# Reading an antibody interface on a RelE/ParE toxin

The binder covers a surface where helices lie beside beta strands, with hydrophobic side chains ringed by lysines, arginines and glutamates. The target is a type II toxin-antitoxin system RelE/ParE family toxin from Bacteria candidate phyla, and the binder is an antibody Fv.

Target sequence: MHFTFSESASRDVKKLPKNIQKRLRTKLRHCQSAAEPLSFGKRLSKHQVATHRFRVGAYRLLVKQTGQELRILRVRHRKDVYKT

Starting design: VH: QVQLVQSGAEVKKPGSSVKVSCKASGGTISNSAVSWVRQAPGQGLEWMGWIITYFELANYAQKFQGRVIITADESSNTAYMELNSLKSEDTAVYYCAKARNKGAGGFPFYINQDLEIWGQGTMVTVSS VL: DIVLTQTPLSLPVSLGDQASISCRSSQSLLDDDGNTNLHWYLQKPGQSPKLLIYKASNRASGVPDRFSGSGSGTDFTLKISRVEAEDLGVYFCSQTKQSFPLTFGAGTKLELK

Co-folded model of the target and the binder:
Amino acid sequence: MHFTFSESASRDVKKLPKNIQKRLRTKLRHCQSAAEPLSFGKRLSKHQVATHRFRVGAYRLLVKQTGQELRILRVRHRKDVYKT
Amino acid sequence: QVQLVQSGAEVKKPGSSVKVSCKASGGTISNSAVSWVRQAPGQGLEWMGWIITYFELANYAQKFQGRVIITADESSNTAYMELNSLKSEDTAVYYCAKARNKGAGGFPFYINQDLEIWGQGTMVTVSS
Amino acid sequence: DIVLTQTPLSLPVSLGDQASISCRSSQSLLDDDGNTNLHWYLQKPGQSPKLLIYKASNRASGVPDRFSGSGSGTDFTLKISRVEAEDLGVYFCSQTKQSFPLTFGAGTKLELK
Repeated sequence: MHFTFSESASRDVKKLPKNIQKRLRTKLRHCQSAAEPLSFGKRLSKHQVATHRFRVGAYRLLVKQTGQELRILRVRHRKDVYKT
Repeated sequence: QVQLVQSGAEVKKPGSSVKVSCKASGGTISNSAVSWVRQAPGQGLEWMGWIITYFELANYAQKFQGRVIITADESSNTAYMELNSLKSEDTAVYYCAKARNKGAGGFPFYINQDLEIWGQGTMVTVSS
Repeated sequence: DIVLTQTPLSLPVSLGDQASISCRSSQSLLDDDGNTNLHWYLQKPGQSPKLLIYKASNRASGVPDRFSGSGSGTDFTLKISRVEAEDLGVYFCSQTKQSFPLTFGAGTKLELK
């Protein structure tokens, strides 16, 4: 499985502090190299678009799985995740 | 203006490997994803894979999984595509291509990219 | 895979003619951000593809205004209002809605009658 970014998620990442961007890089590379990348996330059953949620520090990644693609839709602070 | 310059043509025997380089000038390789696309003689375009250079995340089309390795080296401003276990049907022109850093605000991490900047292509001929 | 079907495969023209090329997608190319992920390229003999239109209707830098793209969802059109000699070659549509794999149409050869 491979991570990709939506346009919205790419803009979200650009706004993050650089240390958080580096943590995101480390986390995504680790998850992508693992035997079960989805084990690092939580399945979402009630979200209209996202299928999983991953965590990096105080931030959460809304992810849509389509086959072997793990598309990051948004990167949001933990306090904002429940708004969508 | 960013340009992509690829390594020269290669003639290979079946079962061997090839590594094509793609050097950026007039800008950085790390400001977008780099895709590799091939075109067999008289055929259409076939996407092989890409690398999200900032995150060093490589993604491969299923057809090439296990045979292709895509890497990038920010210090040399160069991306690479290595194709192993070559067959005669791998005879093609191999292109590197990337988006210009527009729309996504400096780190085009997203997959929905137009390929605005293309290398000149590298002919790889596989024959016995 | 998202299949892109181009018609016609060959389009003979005289210089100054209007030309129209169709691309039909097997799936909607509208993504979760509201982008329509259909792009058009021109490949001249012996050259790399050159981006003409991105996201269905936006001209790439340096592309003349005689080129226009339209369409949404699954049906897309590239138009050339007055064909010039430099416009001859093979036109490809491409989709980036789905990354595994990214796909291209088979091409439309724009050529002189």

Every structure and binding verdict here is computed rather than measured. Numbering is sequential along each chain. Each candidate is built on, and compared with, the best design so far, called the incumbent.

## 1. What does heavy-chain I52F+N59D+A104V with light-chain S99N do?

The candidate scores below the starting design, which stays the incumbent. Beforehand, heavy-chain I52 rests against target F5, N59 hydrogen-bonds to target H2 and A104 grazes target K14, while light-chain S99 hydrogen-bonds to target E69. The candidate cannot be placed reliably, so its contacts offer no explanation.

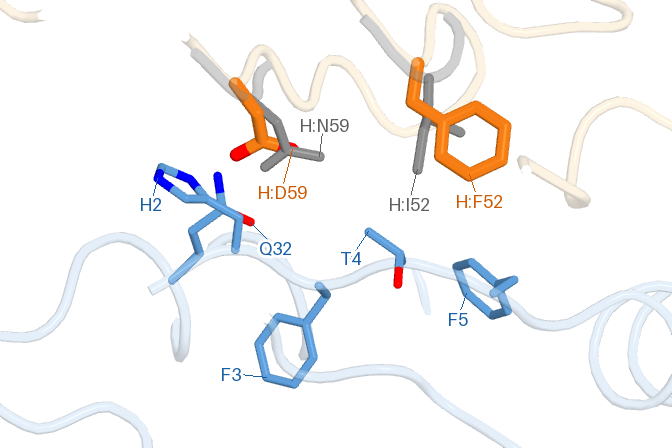
Heavy-chain N59D and I52F near target H2, T4 and F5, with old side chains gray, new ones orange and target residues blue. Only one of the repeated predictions is pictured each time, with dashes for its possible hydrogen bonds; some don't hold up in repeat predictions, and the text doesn't count them.

## 2. How does heavy-chain Y54F+F109Y fare?

The modelled interaction gets stronger, and both swaps carry forward. In CDR-H2, Y54 only skims the target helix, whereas F54 lies against target Q21, K22 and R25 and adds a backbone hydrogen bond to R25. Shedding the hydroxyl may let the ring settle on the carbon stems of those long side chains. In CDR-H3, Y109 still covers target F5, S10 and V13. Neither swap can claim the gain alone.

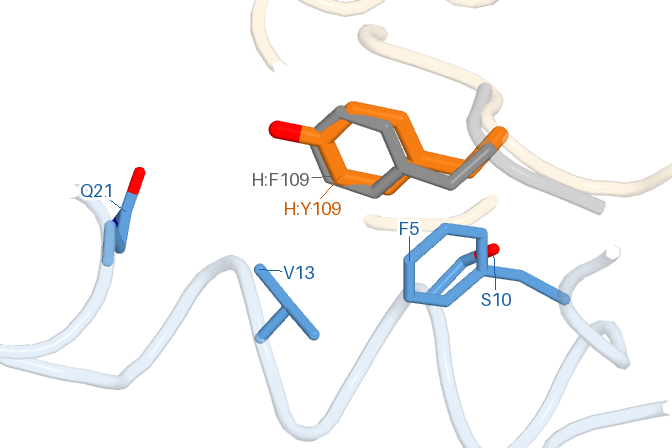
Heavy-chain F109Y beside target F5, S10, V13 and Q21.

## 3. What follows from heavy-chain A104D+F107S?

The pair is predicted to be beneficial and joins the incumbent. In CDR-H3, F107 leans on target K14, while the smaller S107 hydrogen-bonds to the backbone of target E7 and, through its own backbone, to target S10. A small polar residue plausibly fits closer to this helix. D104 loses alanine's contact with target R11, so its contribution is unclear.

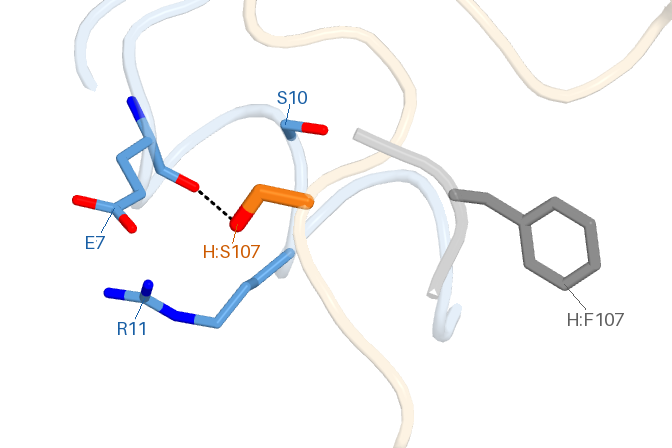
Heavy-chain F107S near target E7, S10 and R11, with the old binder laid onto the new pose.

## 4. What happens with heavy-chain E56G and light-chain D33E?

This candidate scores above the incumbent and replaces it. Glycine gives up the salt bridge from heavy-chain E56 to target R29, and light-chain E33, like the aspartate before it, sits near the like charge of target E7. Elsewhere, heavy-chain E74 gains a salt bridge to target R25. Glycine may relax CDR-H2, but the contacts at the swapped positions do not explain the gain.

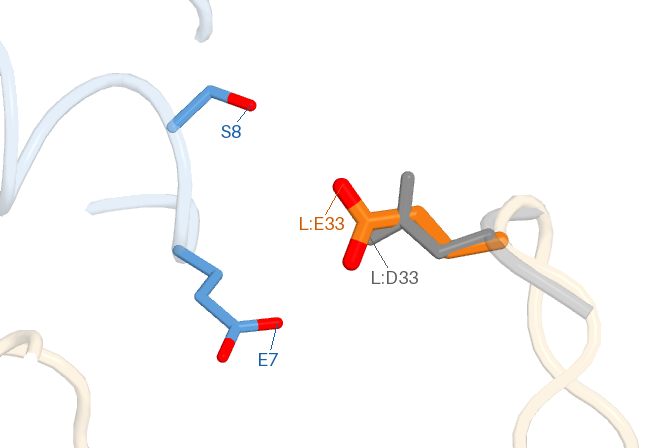
Light-chain D33E beside target E7 and S8.

## 5. Where does heavy-chain F54W+L57Y+N59E with light-chain N35R lead?

It is computed to be strongly unfavorable and is dropped. In the incumbent, heavy-chain F54 and L57 line the target helix, N59 hydrogen-bonds to target H2, and light-chain N35 brushes target E7. Every replacement is larger, so crowding is possible, but no dependable model of the complex emerges to confirm it.

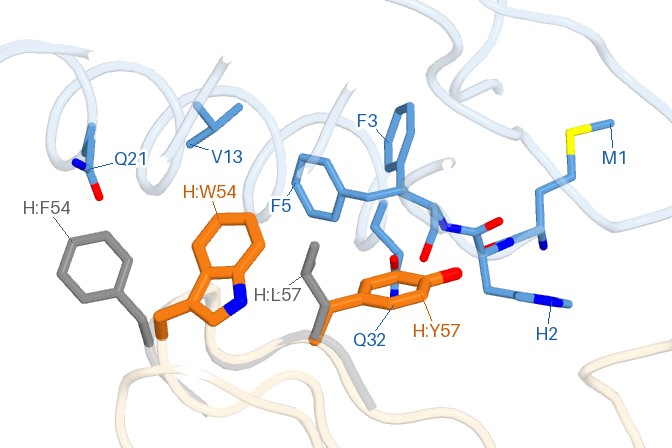
Heavy-chain L57Y and F54W near target F5, V13, Q21 and Q32, with the variant laid onto the earlier design's pose.

## 6. What comes of heavy-chain N101D+S107I?

The modelled interaction gets weaker, so the incumbent stays. Position 101 makes no lasting target contact either way. Isoleucine at 107 has no hydroxyl to bond with the backbone of target E7, and it merely grazes target S10. With the earlier phenylalanine, this suggests a preference for a small polar side chain, though N101D could act indirectly.

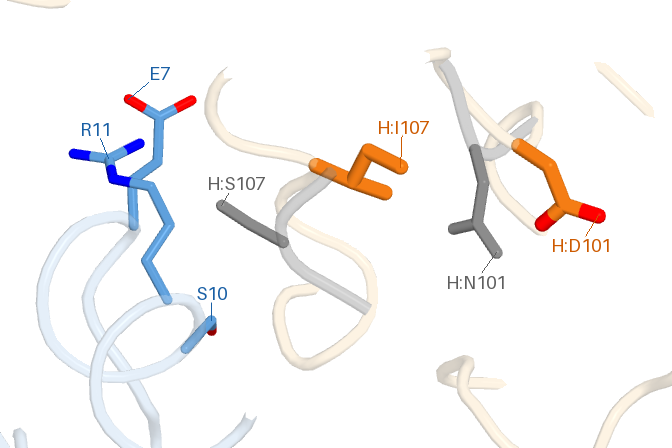
Heavy-chain S107I and N101D, with target E7, S10 and R11.

## 7. What is the effect of heavy-chain I52L+G56D+Y109F+Y110F?

The candidate scores far below the incumbent and is set aside. L52 still touches target F5, and D56 restores a salt bridge to target R29. However, F109 lacks tyrosine's hydrogen bond to target Q21 and leaves target F5 and V13. F110 moves onto those residues, abandoning target S6 and E7. The hydroxyls may help hold CDR-H3 in register, although neither is tested alone.

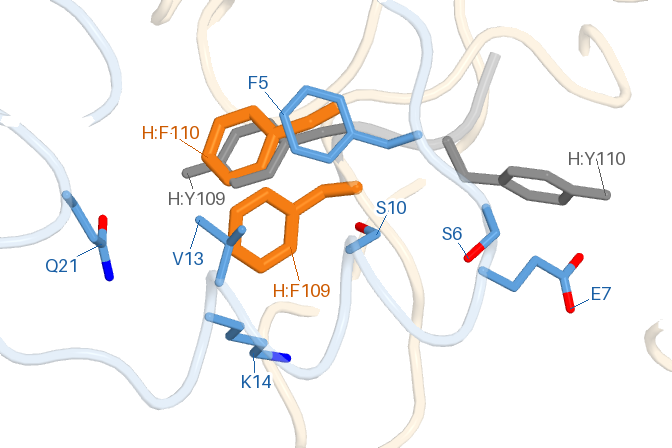
Heavy-chain Y109F and Y110F around target F5, S6, E7, V13 and Q21.

## 8. How does the interface respond to heavy-chain F55V+P108K?

The pair is predicted to be strongly deleterious and is not kept. F55 reaches across target F5, V13, L24, R25 and L28, a largely hydrophobic patch. The shorter valine loses V13 and L28. K108 drops proline's contact with target K14, perhaps through charge repulsion, and the binder shifts position.

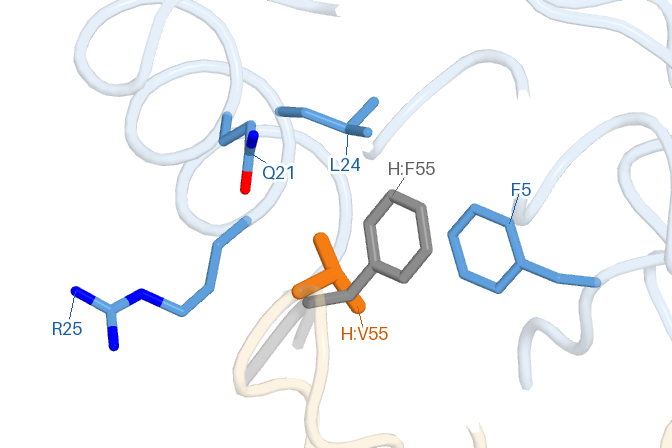
Heavy-chain F55V near target F5, L24 and R25, with the old binder laid onto the new pose.

## 9. What does heavy-chain Y109L+I111F bring?

The modelled interaction gets much weaker, leaving the incumbent in place. L109 keeps target S10 and V13 but loses target F5 and the hydrogen bonds to S10 and Q21. F111 touches target F5, where isoleucine touched T4. Leucine probably cannot match tyrosine's combination of a broad ring and a polar tip, though the bulkier F111 may share the blame.

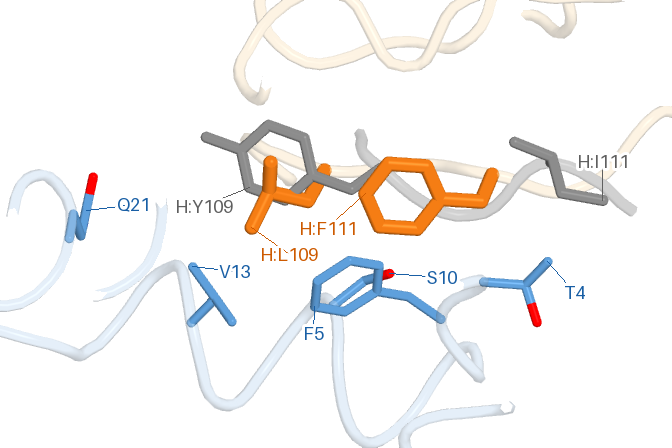
Heavy-chain Y109L and I111F beside target T4, F5, V13 and Q21.

## 10. How does heavy-chain G106S+Y110D compare?

It scores well below the incumbent and is discarded. Y110 lies against target S6 and E7, whereas D110 removes the ring and puts a negative charge near E7. Lost packing and repulsion are the likely costs. Position 106 only skims the target, at R11 before and K14 after, though serine might stiffen the loop.

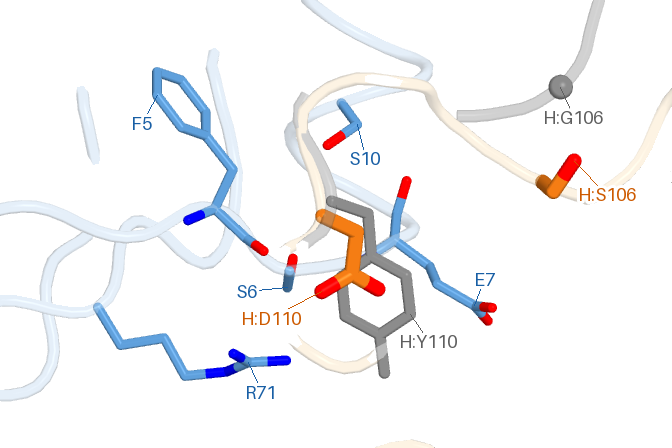
Heavy-chain Y110D and G106S, with target S6, E7 and S10.

## 11. What about heavy-chain F54Y+F55Y?

These added hydroxyls are computed to be highly unfavorable, and both phenylalanines stay. The candidate has no trustworthy placement, so any reason is an inference. The starting design accommodates Y54, which points suspicion at Y55, whose hydroxyl could be stranded among target F5, V13, L24 and L28.

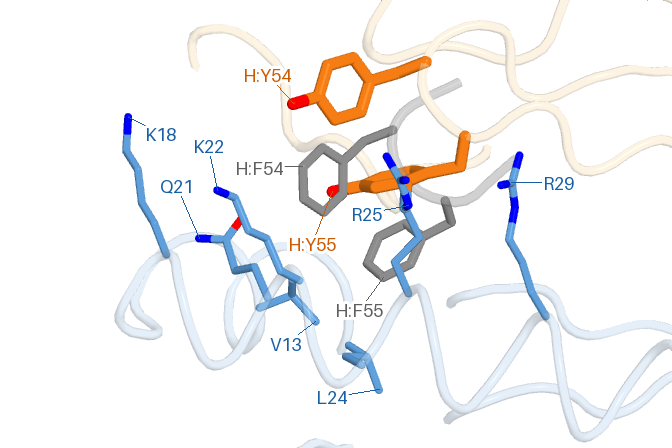
Heavy-chain F55Y and F54Y near target V13, Q21, L24 and R25.

## 12. What results from heavy-chain F55Q+A58L?

The prediction is sharply deleterious, and the incumbent holds. Q55 retains target F5 and R25 but loses V13, L24 and L28, and a polar amide seems a poor match for that greasy surface. L58 preserves the backbone hydrogen bond to target Q32, making position 55 the likelier cause. Heavy-chain W50 and I52 also lose their packing against the target strand.

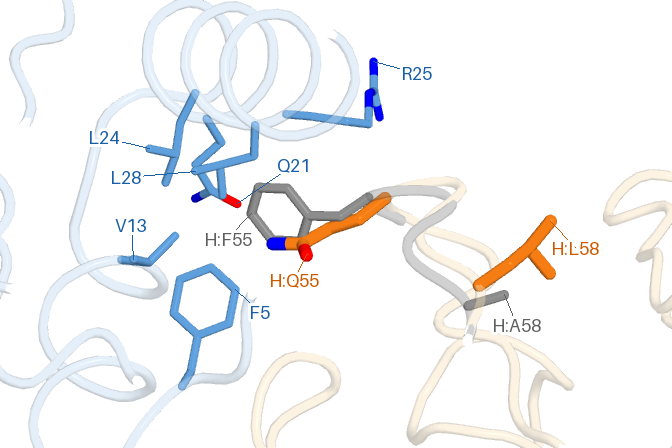
Heavy-chain F55Q and A58L, with target F5, V13, L24 and L28.

## 13. How does heavy-chain N31D+A58K+P108S+I111V turn out?

The combination is computed to be favorable and becomes the incumbent. In CDR-H1, D31 turns a glancing contact into a salt bridge with target K14, which S108 touches as proline did. Heavy-chain D104 now pairs with target R11, and G105 makes a backbone hydrogen bond to target S10. Meanwhile, K58 loses the backbone bond to target Q32, and V111 lets go of target T4. Charge matching along the basic helix plausibly outweighs these losses, but no swap is isolated.

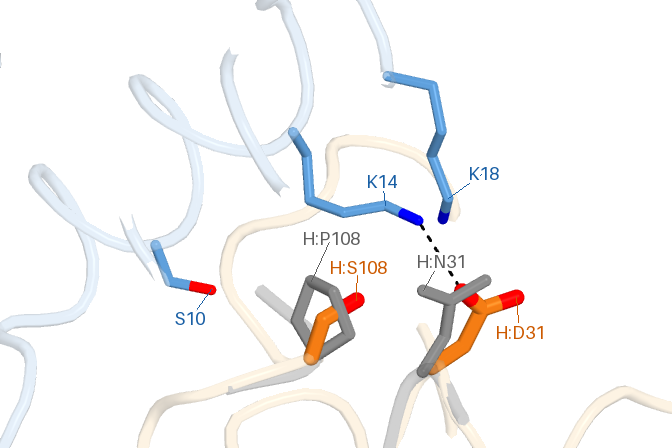
Heavy-chain P108S and N31D near target S10, K14 and K18.

## 14. What does heavy-chain F54P+F55L+N112T with light-chain F100D produce?

The candidate scores far below the incumbent and is not adopted. On the heavy chain, P54 gives up nearly all of the ring's helix contact, L55 misses target V13, L24 and L28, and T112 loses the hydrogen bond to target R71. Light-chain D100 keeps target H2 but leaves E69. Even hydrophobic leucine seems unable to stand in for F55, though the other losses blur that reading.

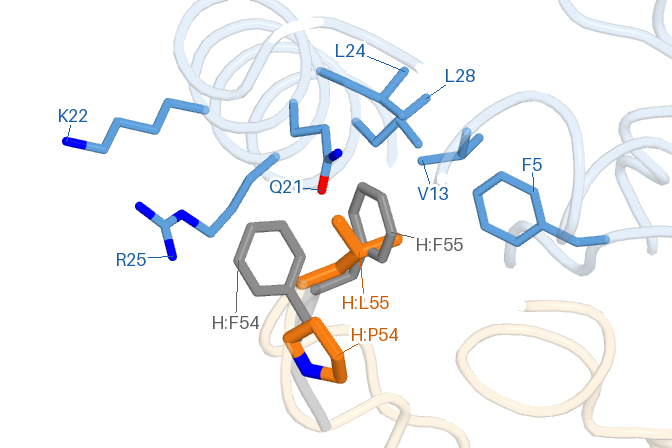
Heavy-chain F55L and F54P beside target F5, V13, K22, L24 and R25.

## 15. What happens under heavy-chain W50Q+L57S+S108Q+Y110R?

The modelled interaction becomes much weaker, and the swaps are dropped. They remove the W50 ring from target T4 and the Y110 ring from target S6 and E7, while altering S108 at target K14 and the loosely engaged L57. Losing aromatic surface may matter, but the complex is too uncertain to show new contacts.

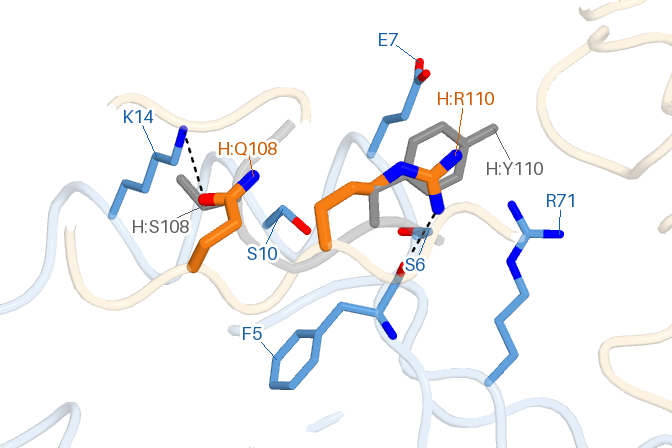
Heavy-chain Y110R and S108Q near target S6, E7 and K14.

## 16. Where does heavy-chain G105D+N112D land?

It lands far below the incumbent in score, so neither swap is kept. D112 converts the hydrogen bond with target R71 into a salt bridge. Yet D105 loses glycine's backbone bond to target S10, and its heavy-chain neighbors D104 and S108 detach from target R11 and K14. The loop tip may depend on glycine's small size or flexibility.

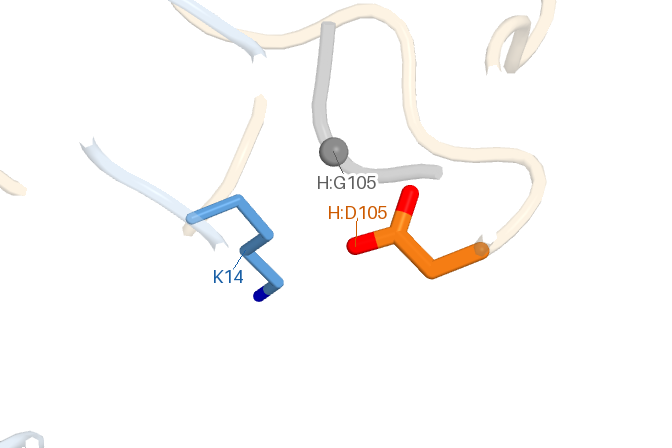
Heavy-chain G105D near target K14, with the old binder laid onto the new pose.

## 17. What does heavy-chain I52D+N112I do?

The pair is predicted to be severely deleterious, and the incumbent remains. D52 loses isoleucine's contact with target F5, and I112 cannot hydrogen-bond to target R71. Each swap appears mismatched, with a charge facing a hydrophobic ring and a hydrocarbon facing an arginine. The salt bridge from heavy-chain D31 to target K14 also disappears.

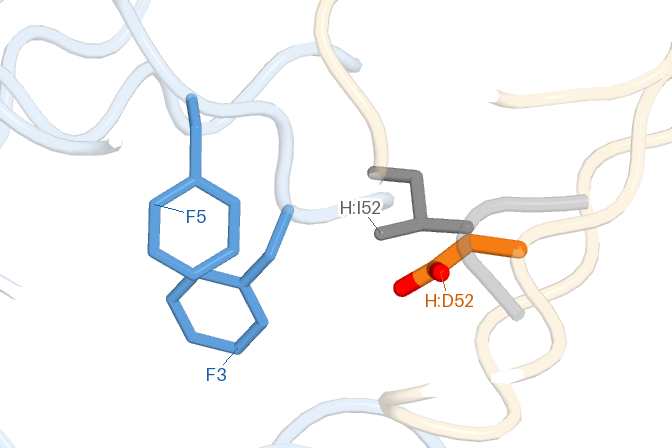
Heavy-chain I52D beside target F3 and F5.

## What does this target want from a binder?

The best design overall is candidate 13, which scores far above the start and has a confidently predicted interface. It carries heavy-chain N31D+Y54F+E56G+A58K+A104D+F107S+P108S+F109Y+I111V and light-chain D33E.

Final design: VH: QVQLVQSGAEVKKPGSSVKVSCKASGGTISDSAVSWVRQAPGQGLEWMGWIITFFGLKNYAQKFQGRVIITADESSNTAYMELNSLKSEDTAVYYCAKARNKGDGGSSYYVNQDLEIWGQGTMVTVSS VL: DIVLTQTPLSLPVSLGDQASISCRSSQSLLDDEGNTNLHWYLQKPGQSPKLLIYKASNRASGVPDRFSGSGSGTDFTLKISRVEAEDLGVYFCSQTKQSFPLTFGAGTKLELK

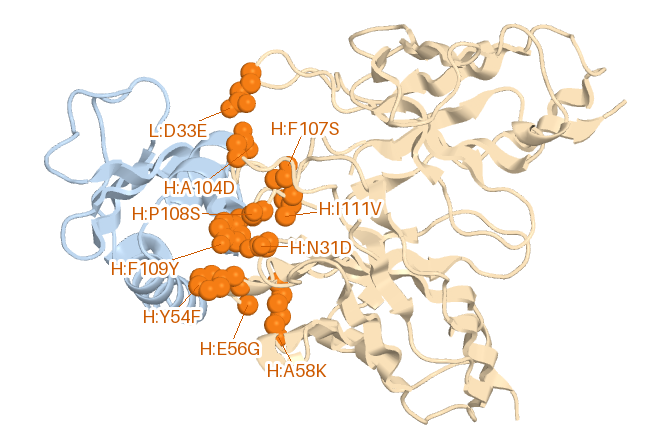
The whole final complex, with the target pale blue, the binder pale orange and side chains that differ from the start as orange spheres.

Because the swaps come in groups, preferences at single positions remain inferences. At the center, the predictions favor rings: heavy-chain F55 on target F5, V13, L24 and L28, F54 along target K18, Q21, K22 and R25, and Y109 spanning target F5 and V13 while bonding to Q21. Heavy-chain W50, I52 and Y110 extend the packing from target T4 to E7.

Around that center, the predictions favor acidic heavy-chain D31 and D104 opposite target K14 and R11, with small residues at heavy-chain 105 and 107. Polar partners complete the rim: heavy-chain N59 for target H2, heavy-chain N112 for target R71, and light-chain D32 and S99 for target K64 and E69, respectively.

The predictions argue against shrinking heavy-chain F55 or making it polar, replacing the CDR-H3 tyrosines, and putting an acid at heavy-chain 52, 105 or 110. They also warn against chasing salt bridges: candidates that gain one while disturbing the central packing or the CDR-H3 tip still score far lower.